User: The target is the ATP synthase epsilon chain from Psychromonas: MAAQIQLKILLPYATFAEKLDVERIVAETNLGFIGILPNRLDCSAVLTAGIFCYQCKNKAEVFIAVDQGILVKTGFNVLVSVRRAIGQADLSRLHALVKKEFLVVDENEKRLQATMVKLETGFLRQLGNFQHQ

The starting antibody Fv, with heavy (HC) and light (LC) chains each numbered sequentially, is: VH: DVQLQESGPSLVKPSQTLSLTCSVTGDSISDEAWSWIRKFPGNRLEYMGYVYDKENPRYNPSLKSRISITRDTSKNQYYLDLNSVTTEDTATYYCANGTFDYWGQGTLVTVSA VL: DIVLTQSPATLSVTPGNSVSLSCRASQSVVAFLHWYQQKSHESPRLLIKFTNDRESGIPSRFSGSGSGTDFTLSINSVETEDFGMYFCQQDMLGLYTFGGGTKLEIK

The predicted pose of the binder on its target:
């Protein structure tokens, strides 16, 4: 049986996502992107506001905009605790998070909406051009 | 085990649409990502894109204006349409699963007048 | 796009000797680098995923190493069935790209 990551992404007030069959994770730190794989050493990292990606075997990539937080890998368990998250993990959960955050300061709401639009409509298409650098 | 088989024309004229079918046996194509890759003369490989569900195809930006990858789960098939082809689109076309551990045998498509 | 540069383009080797094939990325792909073998008239075959994770059924003489931008496929004691093309591929974020390949041929 191939080893898989058990991922849990936590917000201060809810579980954002929980996946039991994750093959790989990419997260953004102040020192650049890090990658998390099932058979690699345990680690912890301070996440910066940016892109979090995970992928289950042979599934579509899932992109999530996250705010600052921490990631801890212990064996095959990865726990991510972030201040905010928005993405494609679940449409109904995404809608609920947007509604709960609607009373947040205008700047935060604008940033989250802009990030979500980039993830859903345009930003992913531009990753290829960006990577030519 | 999972098997993939490409089918379609071996010769296409410039400016036409190249249309290929990948037939998948041994597993359902539902809830998984399915890819097209092509190999040019000279052995260069290019990832073309994948389809996952109807709302989530992903395409190589260099092909985005010309490519469509679709699927029919009732036939367990997925498809490549490449519009407005030129001789530079001559290649061997492969279908593959999302993690590239299963590949079709490949089909050579020649674009010539 | 992340460009993968493979070197050498052609590598001639006598069976029984060991070789190393290089793949260099234009920017970090962390560990998301995979190796494929393609023999004449065959489909590509996944050898190693995520830098050093050998696929089931792949002989132990194949191994991978590296990180970030510099990656190596090693073949200890090359056998006659190992001759063919070798490609690296990255799937870091968004667009997947392949290297130009290394042809492994008999000396």
């Amino acid at each position: 049986m191939a080893a898989q990551i058990q991922l849990k992404i936590l917000l201060p007030y809810a579980t954002f996502a929980e996946k039991l069959d994750v093959e790989r994770i990419v997260a953004e730190t102040n020192l650049g992107f890090i990658g998390i794989l099932p058979n690699r050493l345990d680690c912890s990292a301070v996440l910066t506001a940016g892109i979090f990606c995970y992928q289950c075997k042979n599934k579509a990539e899932v992109f999530i905009a996250v705010d600052q937080g921490i990631l801890v890998k212990t064996g095959f368990n990865v726990l991510v605790s972030v201040r905010r998250a928005i993405g494609q993990a679940d449409l109904s959960r995404l809608h609920a998070l947007v509604k709960k955050e609607f009373l947040v300061v205008d700047e935060n709401e604008k940033r989250l909406q802009a990030t979500m639009v980039k993830l859903e409509t345009g930003f992913l298409r531009q990753l290829g051009n960006f990577q030519h650098q | 085990d999972v098997q993939l088989q490409e089918s379609g024309p071996s010769l296409v004229k410039p400016s036409q649409t190249l249309s290929l079918t990948c037939s998948v046996t041994g597993d359902s194509i539902s809830d998984e990502a399915w890819s097209w890759i092509r190999k040019f003369p000279g052995n260069r490989l290019e990832y073309m894109g994948y389809v996952y569900d109807k709302e989530n195809p992903r395409y190589n930006p260099s092909l985005k204006s010309r490519i469509s990858i679709t699927r029919d789960t009732s036939k367990n098939q997925y498809y490549l349409d490449l519009n407005s082809v030129t001789t530079e689109d001559t290649a061997t076309y492969y279908c593959a699963n999302g993690t590239f551990d299963y590949w079709g045998q490949g089909t050579l498509v020649t674009v010539s007048a | 796009d992340i460009v993968l540069t493979q070197s050498p383009a052609t590598l001639s080797v006598t069976p029984g000797n060991s070789v190393s094939l290089s793949c260099r990325a234009s920017q970090s792909v962390v560990a998301f680098l995979h190796w494929y073998q393609q023999k004449s008239h065959e489909s590509p075959r996944l050898l190693i995923k995520f830098t050093n994770d050998r696929e089931s059924g792949i002989p132990s003489r194949f191994s991978g190493s590296g990180s970030g931008t510099d990656f190596t496929l090693s073949i200890n004691s090359v056998e006659t069935e190992d001759f063919g093309m070798y490609f690296c591929q990255q799937d870091m974020l968004g667009l997947y790209t392949f290297g130009g390949g290394t042809k492994l041929e008999i000396k």

Advisor: All structures and binding changes here are computed predictions, unconfirmed by measurement.

User: The first trial is LC F50K+L93M. In CDR-L2, F50 packs against target E23, R24 and L37, and its backbone hydrogen-bonds to R40. In CDR-L3, L93 touches target V26, F33, C53 and F63. Is binding expected to rise or fall?

Advisor: Fall, most likely. LC K50 forms a salt bridge with target E23, and LC M93 adds target I51, but the pose shifts and HC D101 loses its salt bridge to target K57. The new charge pair may not repay the lost aromatic packing.

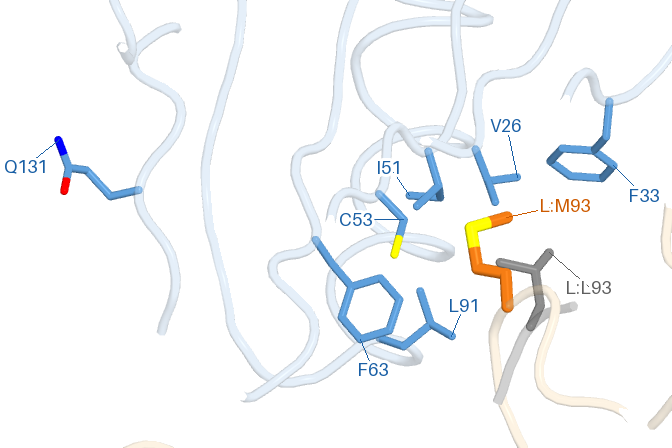
LC L93M near target V26, F33, I51, C53 and F63, with the old side chain gray, the new one orange and the target blue. Dashes in these pictures mark polar contacts in a single prediction; some don't hold up in repeat predictions, and the text doesn't count them.

User: In CDR-L1, V30 grazes target F33 and G35, while F32 lies against target R24, V26, G35 and L37. Is LC V30L+F32G bad news?

Advisor: Yes, predicted binding suffers badly, and no reliable pose emerges. Glycine removes a broad ring from a largely nonpolar patch, a plausible cause.

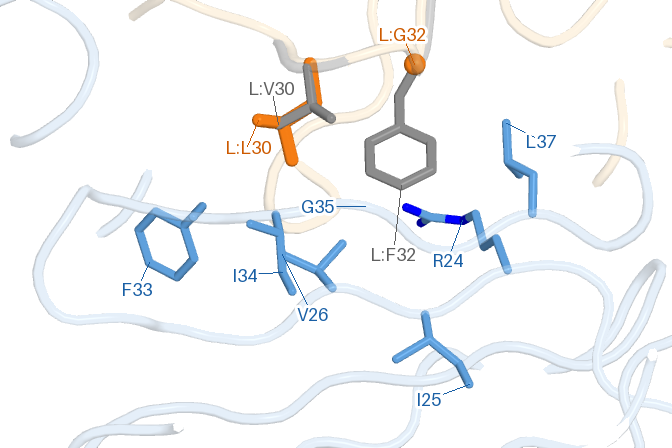
LC V30L+F32G overlaid on the parent's pose, near target R24, V26, F33, G35 and L37.

User: Assume HC Y52R+N97R. Y52 in CDR-H2 rests on target K59 and A60; N97 in CDR-H3 brushes target N58. Is binding predicted to drop?

Advisor: Yes, steeply, with no dependable placement. Extra positive charge near target K59 might be unwelcome.

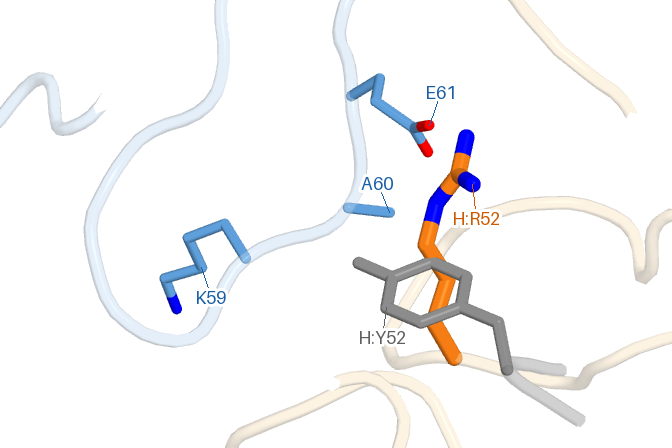
HC Y52R beside target K59, A60 and E61.

User: Does HC Y52W + LC A31S damage the interface? HC Y52 sits on target K59 and A60, and LC A31 in CDR-L1 lightly touches target L37 and R40.

Advisor: Yes, predicted binding suffers greatly. The pose is too uncertain to explain why or to blame either change.

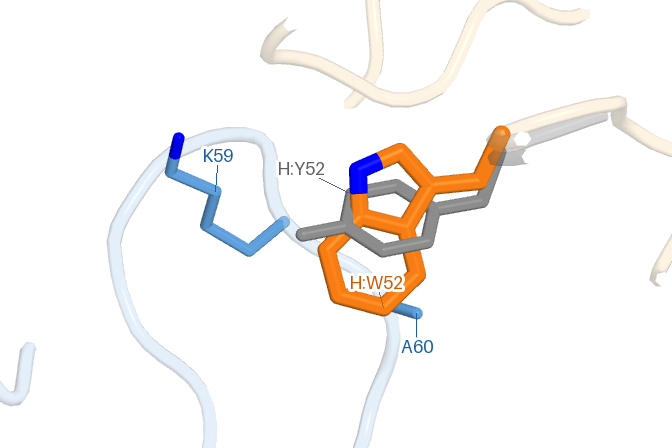
HC Y52W overlaid on the parent's pose, by target K59 and A60.

User: HC R58 in CDR-H2 salt-bridges target E61, and the backbone of LC D91 in CDR-L3 hydrogen-bonds to target R24. Would HC R58Y + LC D91T be expected to raise or lower binding?

Advisor: Lower it, most likely. LC T91 keeps the backbone bond, but HC Y58 finds no stable partner, the pose moves, and LC Y96 releases target E61. Leaving that carboxylate less well paired probably costs something.

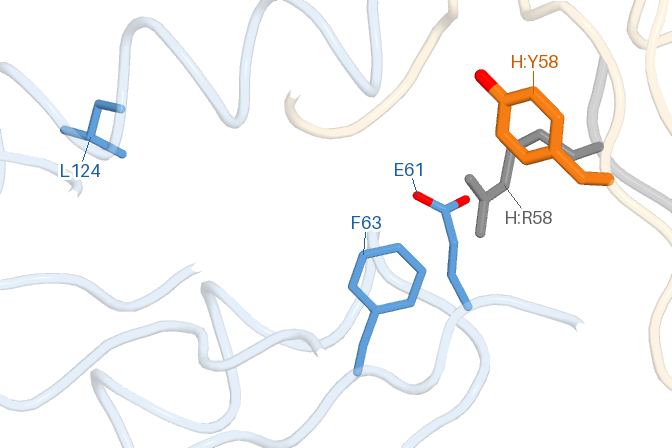
HC R58Y near target E61 and F63.

User: Is HC G98F + LC F50L bad news? HC G98 in CDR-H3 skims target N58; LC F50 contacts target E23, R24, L37 and R40.

Advisor: Yes, a large loss is predicted, without a credible pose. A ring may not fit where glycine sat, and leucine offers less flat surface than phenylalanine.

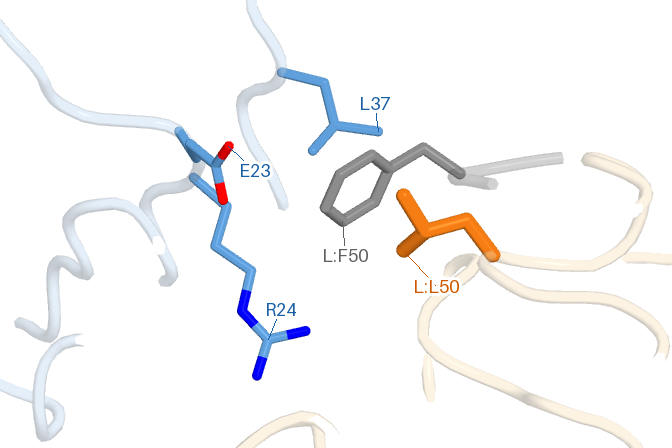
LC F50L near target E23, R24 and L37.

User: Assume HC Y50T+D101Y. Y50 in CDR-H2 leans on target A60, and D101 in CDR-H3 pairs with target K57. Does predicted binding drop?

Advisor: Yes. Neither replacement holds a lasting contact, and the pose shifts, though LC D91 gains a salt bridge to target R24. Threonine is probably too short, and tyrosine lacks aspartate's charge.

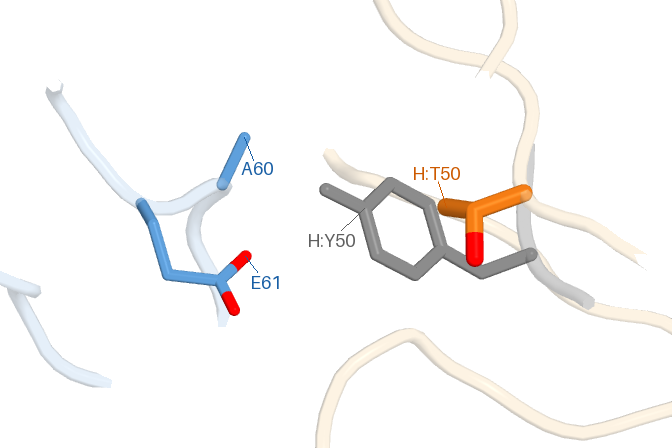
HC Y50T near target A60 and E61.

User: Can you tell me whether HC E32K + LC D91H harms the interface? HC E32 in CDR-H1 packs against target N58; LC D91 has its backbone bond to target R24.

Advisor: It is predicted to benefit binding, and this becomes the parent. HC K32 still meets target N58, while LC H91 keeps the backbone bond and adds a hydrogen bond to target R24. HC A33 now touches target K59, and HC R58 reaches target F63. These gains may outweigh losing the bonds from HC D101 to target K57 and LC Y96 to target E61, though neither change can be credited alone.

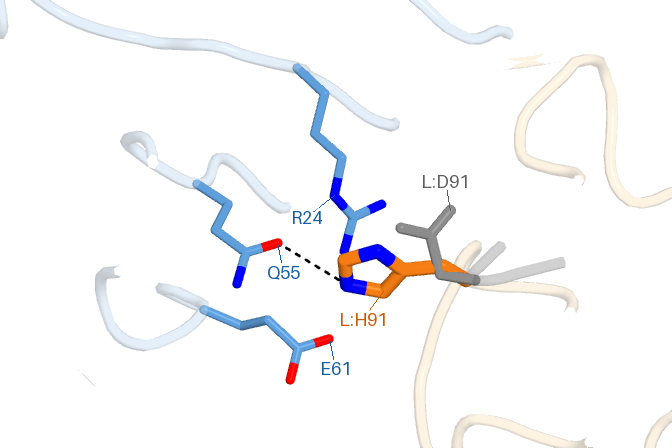
LC D91H among target R24, Q55 and E61.

User: Would HC R58Y + LC F32G raise or lower predicted binding? HC R58 engages target E61 and F63; LC F32 covers target R24, V26, G35 and L37.

Advisor: Lower it, most likely. HC Y58 has no persistent contact, and LC G32 only grazes target R40. LC V30 settles against target I34 and G35, apparently too little compensation, as hydrogen bonds to target R24, R40 and E61 also disappear.

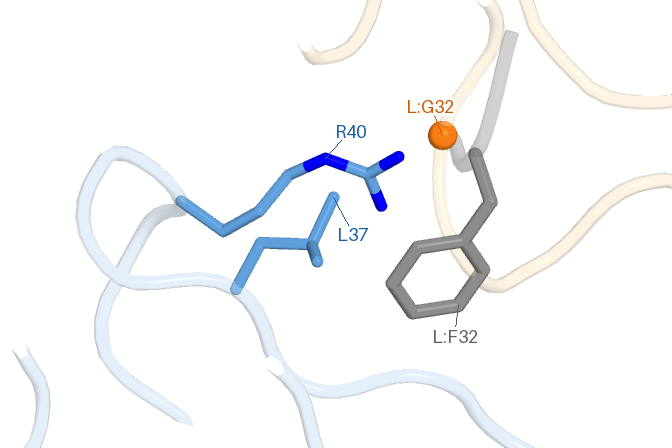
LC F32G near target L37 and R40, with the parent overlaid on the new pose.

User: Is HC Y52Q+T99S bad news? Y52 rests on target K59 and A60. T99 in CDR-H3 packs against target K57 and N58 and hydrogen-bonds to N58.

Advisor: No, predicted binding rises, making this the parent. HC Q52 keeps the packing and hydrogen-bonds to target A60's backbone. HC S99 retains the bonds to target N58, and HC D101 regains target K57, although HC Y50 and G98 lose hydrogen bonds. Slimmer polar side chains may suit this target loop.

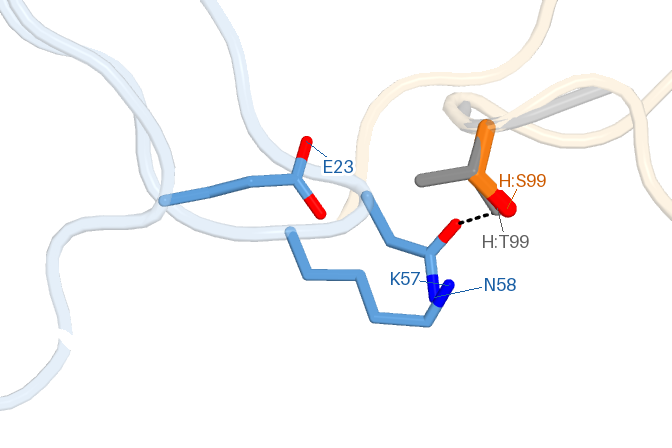
HC T99S near target E23, K57 and N58.

User: Assume HC Y50V + LC F32W. HC Y50 touches target A60; LC F32 covers target R24, V26, G35 and L37. Is a drop predicted?

Advisor: Yes, a large one. LC W32 covers the same residues, but HC V50 makes no steady contact. LC H91 loses target E61, and LC F50 loses target R40. Valine may be too short, or the larger ring may displace its neighbors.

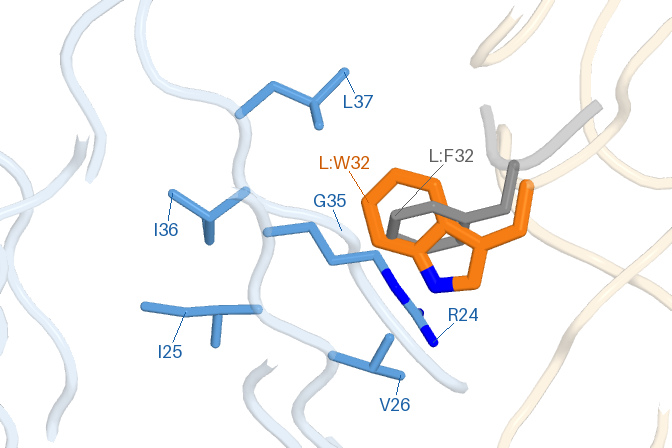
LC F32W against target R24, V26, G35 and L37.

User: Does HC N97V + LC L93K damage the interface? HC N97 brushes target N58, and LC L93 nestles against target V26, F33 and C53.

Advisor: Yes, the predicted damage is severe. HC V97 packs against target N58, but LC K93 keeps only target F33, and LC H91 and G94 lose hydrogen bonds to target E61. A charge probably suits this hydrophobic patch poorly.

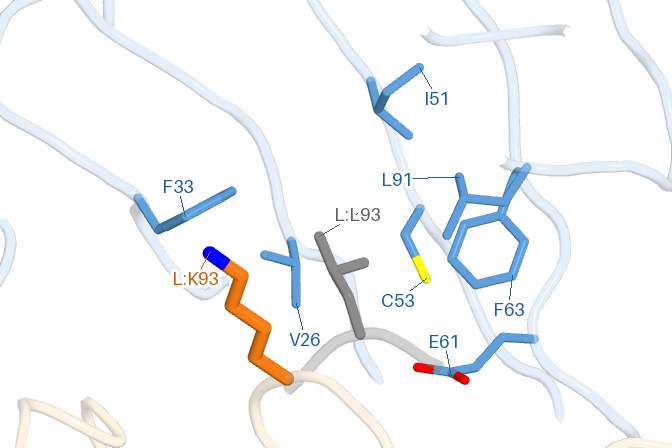
LC L93K near target V26, F33, C53 and F63.

User: Is HC Y50M+Q52W predicted to raise or lower binding? Y50 touches target A60; Q52 packs against target K59 and A60 and bonds to A60's backbone.

Advisor: Neither; predicted binding stays about level, and the parent stands. Both replacements pack against target A60, and new contacts from HC R58 to target E61 may offset the lost hydrogen bond. So tryptophan at HC 52 appears tolerable in this setting.

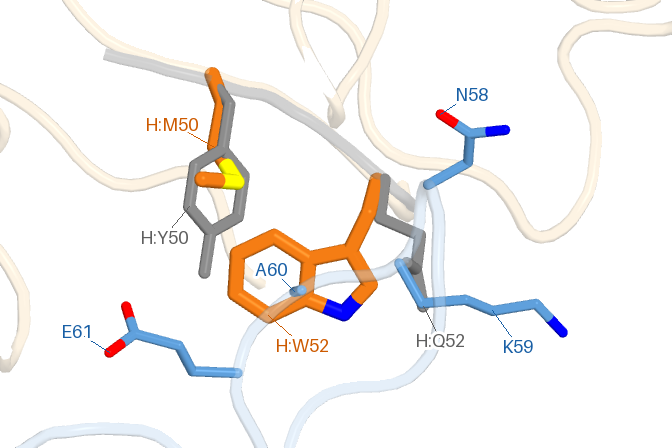
HC Y50M+Q52W beside target K59, A60 and E61.

User: Is LC H91Y+L93I bad news? H91 packs against and hydrogen-bonds to target R24 and E61; L93 touches target V26, F33 and C53.

Advisor: Yes, predicted binding suffers. LC Y91 keeps its packing and backbone bond with target R24 but loses E61, which HC Y50 and LC Y96 pick up. LC I93 trades target C53 for F63. Histidine may span the oppositely charged target residues better.

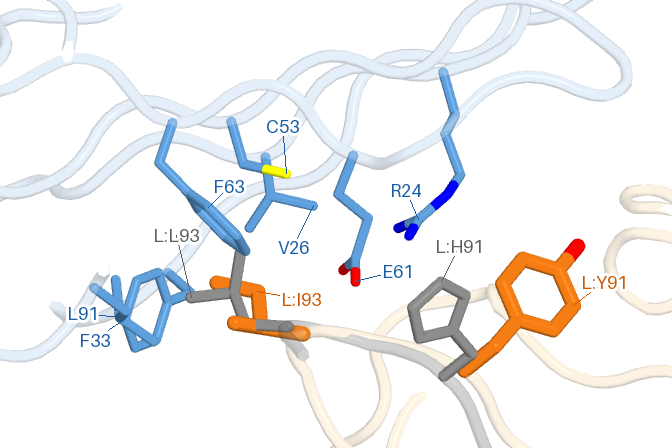
LC H91Y+L93I near target R24, V26, F33, C53, E61 and F63.

User: Assume LC F50V+G94R. F50 contacts target E23, R24, L37 and R40, and the backbone of G94 in CDR-L3 bonds to target E61. Does predicted binding drop?

Advisor: Yes, sharply, leaving no trustworthy pose. Valine offers less packing surface, and arginine could distort a loop that relies on glycine's flexibility.

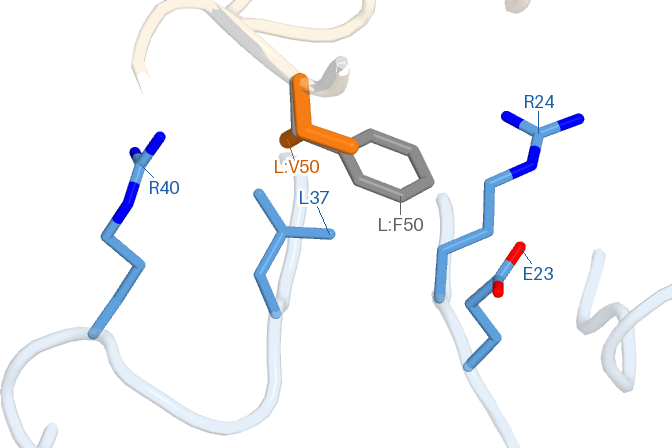
LC F50V overlaid on the parent's pose, near target E23, R24, L37 and R40.

User: Does HC K32N + LC F32L harm the interface? HC K32 meets target N58; LC F32 covers target R24, V26, G35 and L37.

Advisor: Yes, binding is expected to weaken. HC N32 adds a hydrogen bond to target K59, but LC L32 touches only target R24, and LC H91 and M92 lose their backbone bonds to it. Leucine seems too small for this patch.

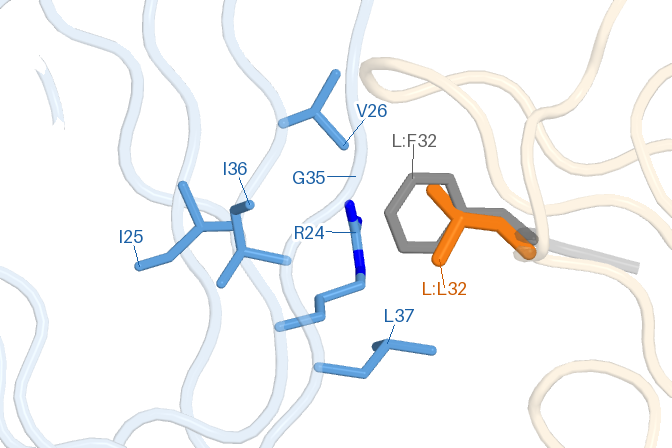
LC F32L near target R24, V26, G35 and L37.

User: Would HC A33D + LC G94R be expected to raise or lower binding? HC A33 in CDR-H1 bonds backbone to backbone with target N58 and touches K59; LC G94 bonds to target E61.

Advisor: Lower it greatly, most likely, with no convincing pose. Both changes put larger, charged side chains where backbones make close contact, so crowding is plausible.

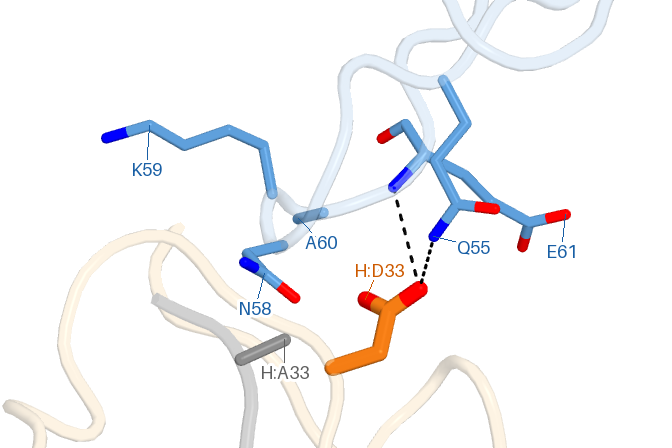
HC A33D near target N58, K59, A60 and E61.

User: Which design is best overall, and what does this target want?

Advisor: The best carries HC E32K+Y52Q+T99S + LC D91H, with a confidently modelled interface and better predicted binding than the start: VH: DVQLQESGPSLVKPSQTLSLTCSVTGDSISDKAWSWIRKFPGNRLEYMGYVQDKENPRYNPSLKSRISITRDTSKNQYYLDLNSVTTEDTATYYCANGSFDYWGQGTLVTVSA VL: DIVLTQSPATLSVTPGNSVSLSCRASQSVVAFLHWYQQKSHESPRLLIKFTNDRESGIPSRFSGSGSGTDFTLSINSVETEDFGMYFCQQHMLGLYTFGGGTKLEIK

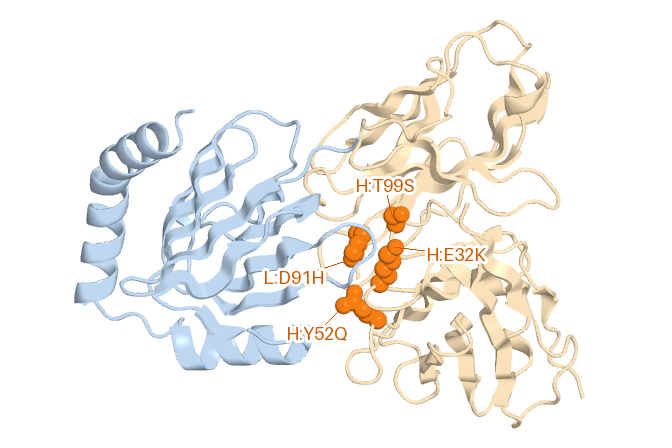
The final complex, with the target pale blue, the binder pale orange and changed side chains as orange spheres.

Every trial pairs two changes, so preferences at single positions are inferences. On the target's strands and neighboring loop, the predictions favor phenylalanine at LC 32 and LC 50, packing around target R24 and L37, and leucine at LC 93 against target V26, F33 and C53. They favor histidine at LC 91, linking target R24 and E61, and glycine at LC 94.

Along the target's K57 to E61 loop, they favor small residues at HC 33 and HC 98, glutamine at HC 52 and serine at HC 99 for hydrogen bonds, and aspartate at HC 101 facing target K57. HC 50 seems to need the reach of tyrosine or methionine, while arginine at HC 58 and lysine at HC 32 belong to the favored combination.

The predictions argue against shrinking the LC aromatics, shortening HC 50, putting tyrosine at HC 58, or placing charged side chains at LC 93, LC 94 or HC 33.